# Shaping a helical minibinder against a dioxygenase-like protein

Target sequence: ELLKETPFPLNSTTVMEPFSFQGWLSDHRGEIKQKKSLSMFGDNFETEVIAYGPGTTEKSKKNSDIWIWQLEGTSTVTMDGKTLTLSAGDSLLVRAQSMYCWKRAEECVALCIAQDPKRKQPYT

Starting binder sequence: SEERESVLRLYRFLRDVVREEGEKRGKERLAREIAEELERAYREKEDVEEAKRDIIEIAKRAAQELKR

The target was a 3-hydroxyanthranilate 3,4-dioxygenase-like protein from jawed vertebrates, and the binder had 68 residues. The site combined hydrophobic target residues, including F19, F21, F41, W67, W69, L71, L111 and I113, with the acidic E46 and D90. Binder helices 1 and 3 lay against it. All structures and outcomes here were computed from predicted interfaces, not measured.

## Design 1: E21F

Binder E21, in helix 1, rested against target W69 and L71. With phenylalanine there, the design was predicted to bind more weakly than the start. No reliable pose emerged, so poor accommodation of the rigid ring was only a possible explanation.

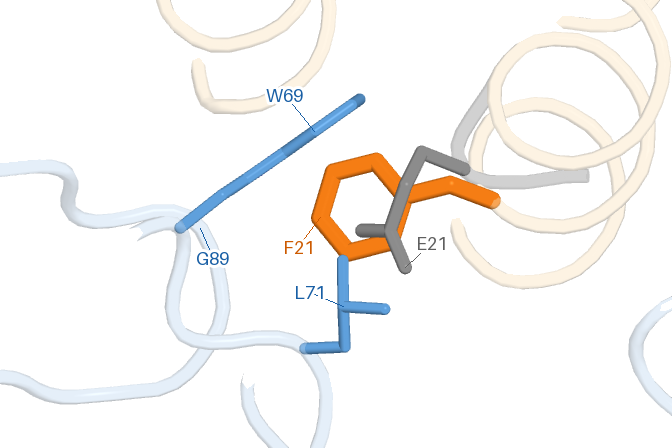
E21F beside target W69, L71 and G89, with the old side chain gray, the new one orange and target residues blue. In every panel, a dashed line is a polar contact in that particular model; the text counts only contacts that most of the models share.

## Design 2: L10M/K67Y

Binder L10 (helix 1) packed against target F41 and T47, while K67 (helix 3) touched G89 and formed a salt bridge with D90. Predicted binding was far weaker, and the binder could not be placed confidently. Tyrosine could not keep the charge pair, but either substitution might have been responsible.

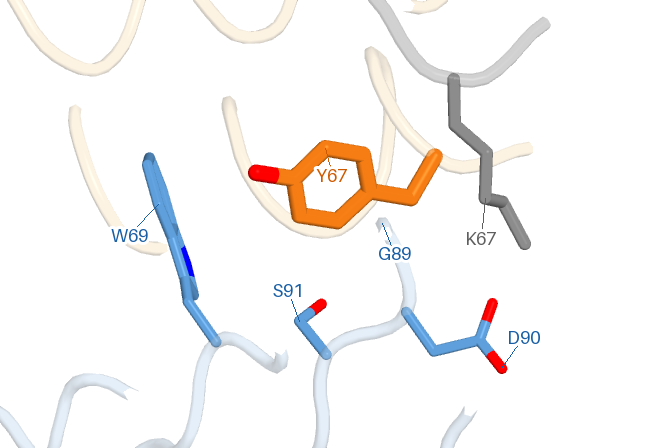
K67Y near target W69, G89, D90 and S91.

## Design 3: D16E/I56T

Binder D16 (helix 1) grazed target residues F19 to F21, and I56 (helix 3) contacted I113 and Q115. This design was predicted to bind more weakly, with an uncertain pose. Threonine offered less hydrophobic surface and glutamate needed more room, but their effects were inseparable.

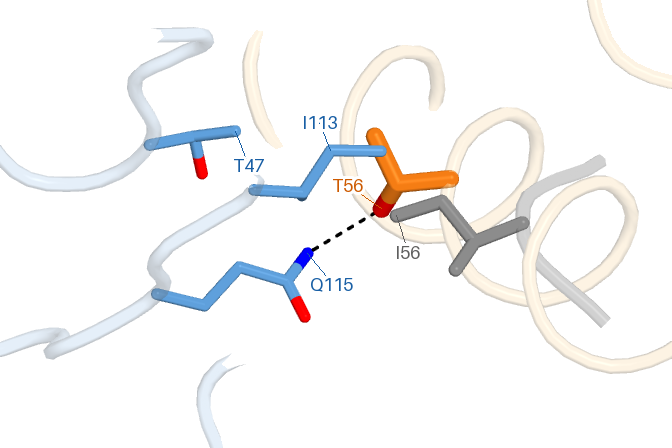
I56T near target T47, I113 and Q115.

## Design 4: V17Y/K52N

Binder V17 (helix 1) nestled among target F21, W69, L71 and L111, whereas K52 (helix 3) only skirted F45, E46, T47 and Q115. The pair was predicted to bind much more weakly and gave no dependable pose. Tyrosine may have overfilled valine's pocket, although losing lysine's charge could also have mattered.

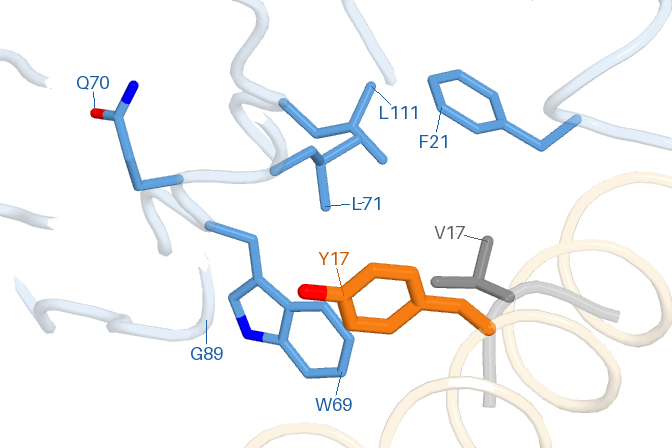
V17Y among target F21, W69, L71 and L111.

## Design 5: E49S

Binder E49, in helix 3, pressed against target E46, bringing like charges together. The serine variant was predicted to bind more tightly and became the best design so far. The pose shifted and S49 hydrogen-bonded to E46, suggesting that a repulsion had given way to a favorable polar contact.

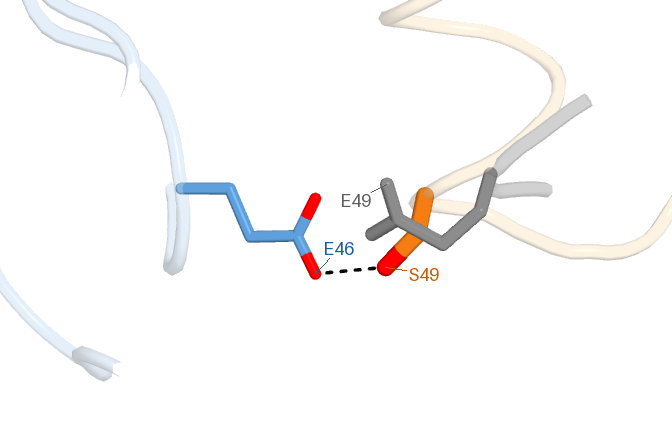
E49S beside target E46.

## Design 6: R15T

Binder R15, in helix 1, had no persistent contact with the target. Threonine gave tighter predicted binding and was kept alongside E49S. It made no steady contact either, and binder V17 lost touch with target L71 as the pose moved. The contacts did not explain the gain.

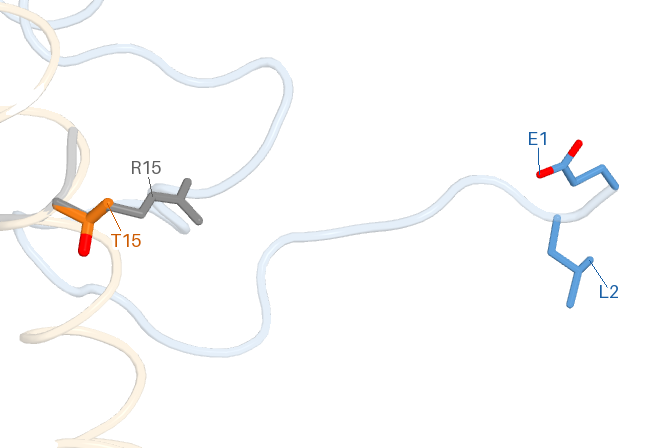
R15T with target E1 and L2.

## Design 7: R25K

Binder R25, in helix 1, now only brushed target A88 and G89. Lysine preserved the charge, yet the design was predicted to bind far more weakly than the best so far. K25 grazed A88, and in the shifted pose binder E20 exchanged a hydrogen bond to the target F21 backbone for one to Q22. These small changes hardly accounted for the loss.

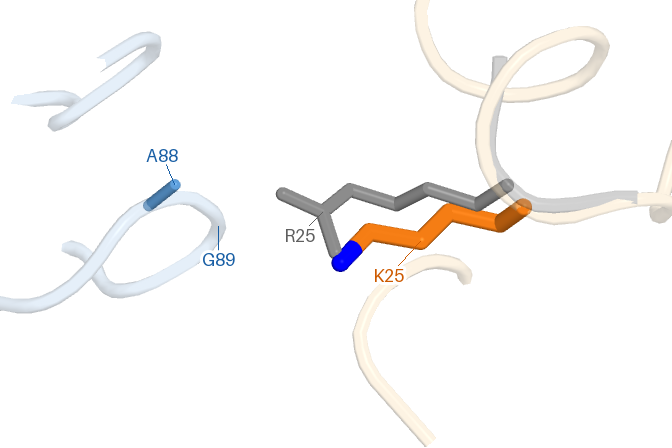
R25K near target A88 and G89.

## Design 8: L10S

Binder L10 lay against target F41 and T47. Serine alone made predicted binding much weaker, leaving no trustworthy pose. A small polar side chain probably could not replace leucine's hydrophobic packing.

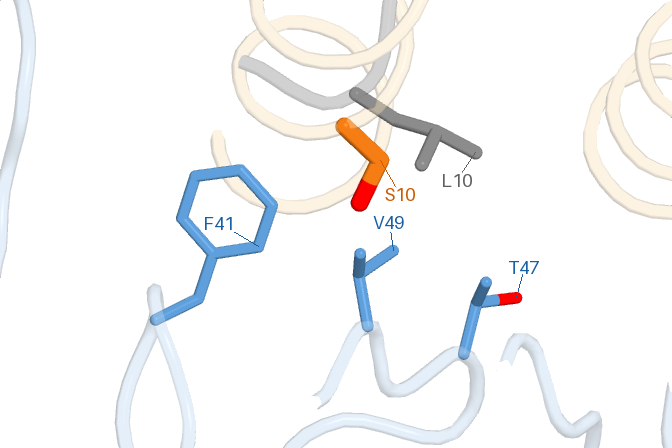
L10S near target F41, T47 and V49.

## Design 9: R12V/E20Q

In helix 1, binder R12 contacted target M16, while E20 lay along S20, F21 and Q22 and hydrogen-bonded to the F21 and Q22 backbone. The design was predicted to bind about as tightly as the best so far and was not kept. In an altered pose, V12 grazed target F8 and L10, and Q20 touched Q22 without those bonds. Both substitutions may have been neutral, or they may have offset each other.

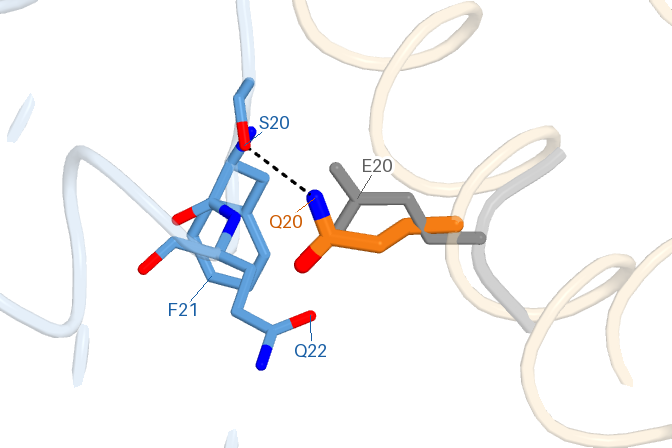
E20Q beside target S20, F21 and Q22.

## Design 10: R9Y/D16S

Binder R9 (helix 1) lightly touched target V15 and F41, while D16 now rested on S20 and hydrogen-bonded to the F21 backbone. The pair was predicted to bind more tightly, and both were carried forward. As the pose shifted, S16 packed against target F19 and bonded to the backbone of F19 and F21, and binder V17 regained L71. Y9 only grazed F41. A closer fit by compact serine was plausible, though its effect was not isolated.

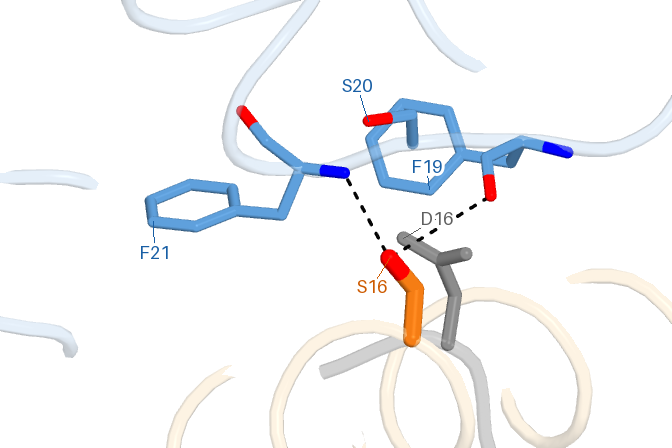
D16S beside target F19, S20 and F21.

## Design 11: A59G

Binder A59, in helix 3, sat against target W67. With glycine, predicted binding was weaker than for design 10. G59 scarcely reached W67 and W69, so the missing methyl group probably cost packing, and glycine may also have loosened the helix.

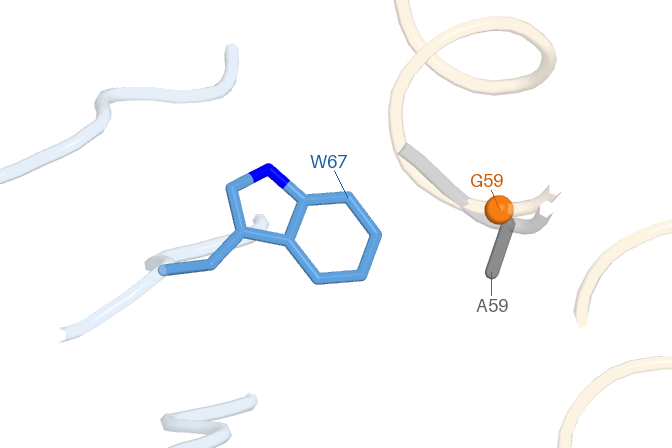
A59G beside target W67.

## Design 12: Y9L

Binder Y9 had only a glancing contact with target F41. Leucine left predicted binding about the same, so tyrosine stayed. L9 packed against target L10 and F41, suggesting that either large, uncharged side chain served in this pose.

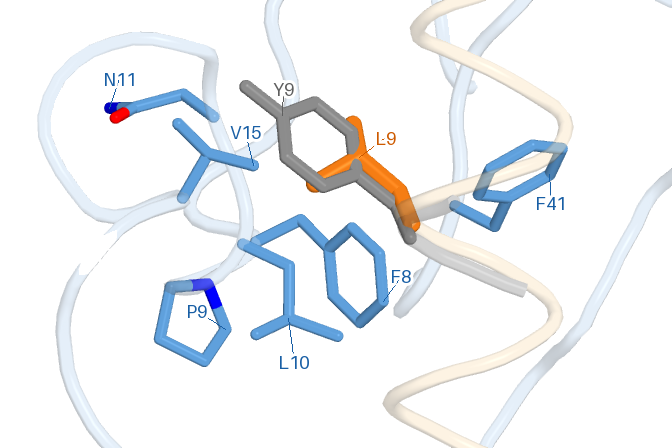
Y9L near target F8, L10, V15 and F41.

## Design 13: S6E/R12V

Binder S6 (helix 1) barely reached target D43, and R12 skimmed the loop from V15 to F19. This combination was predicted to bind more tightly and replaced design 10 as the best so far.

E6 packed against target F45 and hydrogen-bonded to T47 and the backbone of E46 and T47, despite E46's like charge. V12 settled on M16 and F19, and binder Y9 gained packing against target L3, L10 and F41. These additions apparently outweighed the loss of binder F13's contact with F41, S49's bond to E46 and K52's salt bridge with D43. Neither substitution was tested alone.

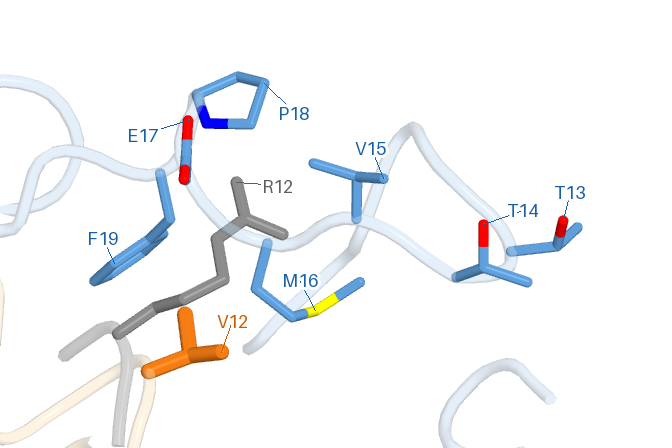
R12V along the target loop containing M16 and F19.

## Design 14: S16I/I56Y

Binder S16 touched target F19 and bonded to the F21 backbone, while I56 contacted Q115. With both enlarged, the design was predicted to bind more weakly. I16 packed against target F8 and F19 without the hydrogen bond, and Y56 reached W67, I113 and Q115. Other contacts formed, but binder Y9, L10 and V17 lost target L3, T47 and L71, respectively. The added bulk may have unseated helix 1.

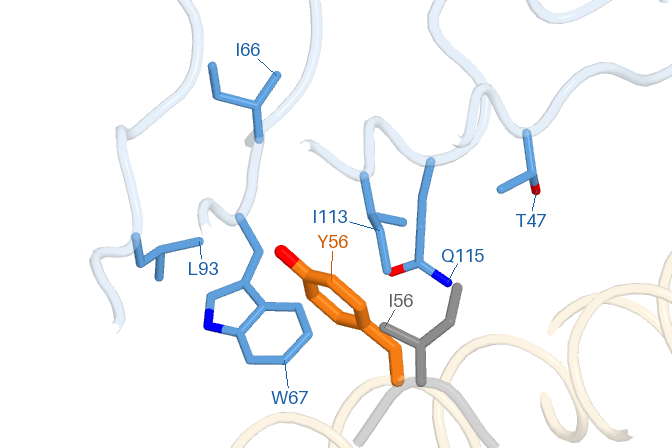
I56Y near target W67, L93, I113 and Q115.

## Design 15: L8F

Binder L8, in helix 1, leaned on target M16. Predicted binding hardly changed with phenylalanine, and leucine was retained. F8 only brushed target L10, suggesting that the M16 contact mattered little.

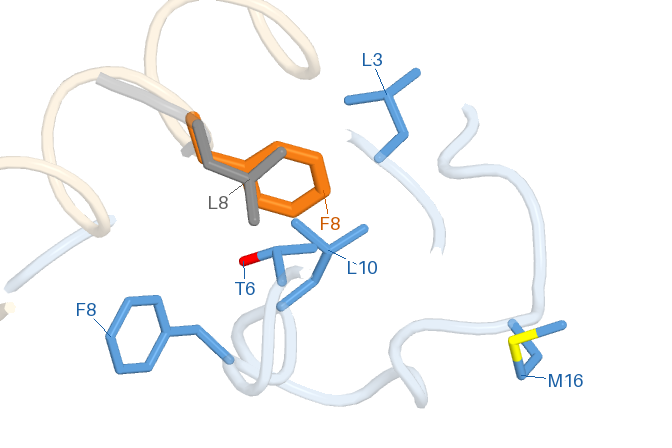
L8F near target F8, L10 and M16.

## Design 16: E2Q/A63V

Binder E2 (helix 1) grazed target F45, and A63 (helix 3) fitted against W67 and W69. The design was predicted to bind far more weakly than design 13. Q2 hydrogen-bonded to the target N44 backbone, and V63 still touched both tryptophans, but binder V18 lost W69. Branched valine may have wedged the surfaces apart, although E2Q could have contributed.

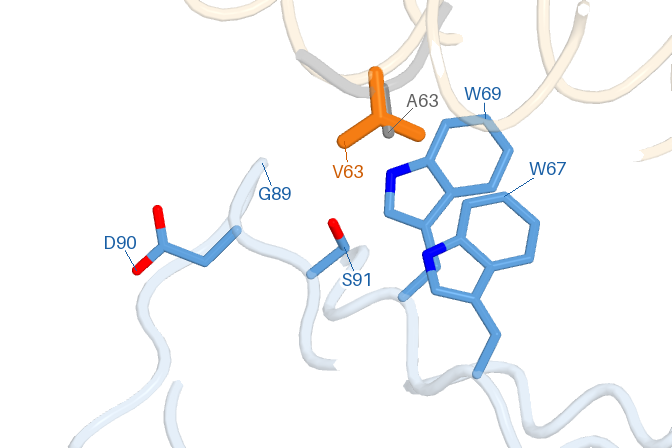
A63V beside target W67 and W69.

## Design 17: Y9K

Binder Y9 now lay among target L2, L3, F8, L10, F41 and F45. The lysine variant was predicted to bind more weakly. K9 retained only F8 and F41, and binder E6 lost its hydrogen bonds, although F13 regained target F41 and I56 regained I113. A flexible, charged side chain probably suited this hydrophobic cluster poorly.

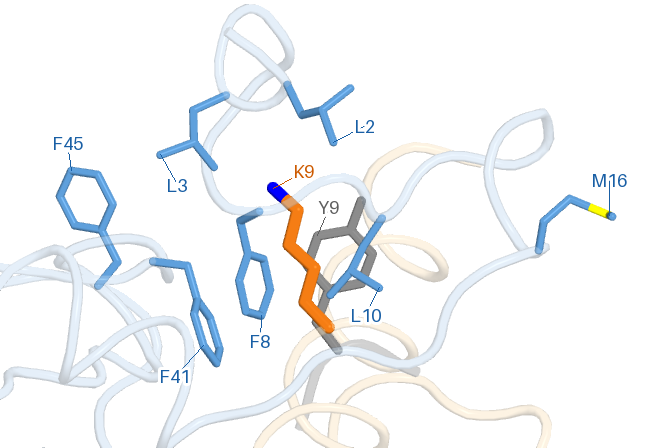
Y9K among target L2, L3, F8, L10, F41 and F45.

## The resulting binder

Design 13 was the best overall, carrying S6E/R9Y/R12V/R15T/D16S/E49S. It was predicted to bind far more tightly than the start, with a confidently modelled interface.

Final sequence: SEEREEVLYLYVFLTSVVREEGEKRGKERLAREIAEELERAYREKEDVSEAKRDIIEIAKRAAQELKR

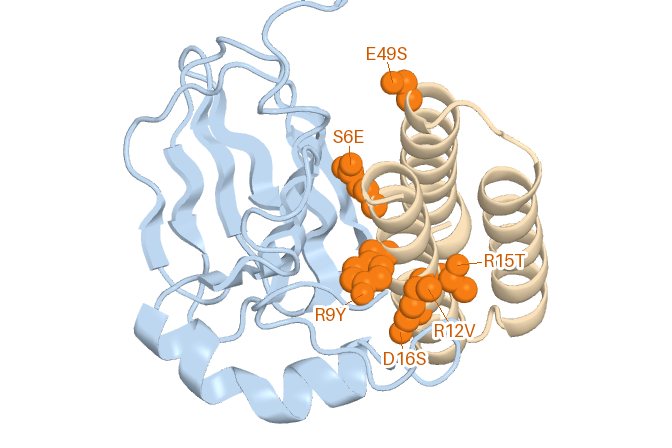
The final complex, with the target pale blue, the binder pale orange and side chains that differ from the start as orange spheres.

## What this target wants

The predictions favored a hydrophobic face on helix 1: a large uncharged residue at binder position 9, leucine at 10 against target F41, and V12, F13 and V17 covering the patch around F19 and F21. On helix 3, alanines at 59 and 63 fitted the target's tryptophans.

Polar contacts bordered this core. Binder E6, S16, E20, K24 and R25 bonded to the target backbone, while K52 and K67 paired with E46 and D90. Neutral serine at 49 was preferred to glutamate, and threonine at 15 to arginine.

Single substitutions argued against lysine at 9 or 25, serine at 10, phenylalanine at 21 and glycine at 59. Paired substitutions suggested, less certainly, avoiding extra bulk at 16, 17 and 63 and leaving I56 and K67 in place.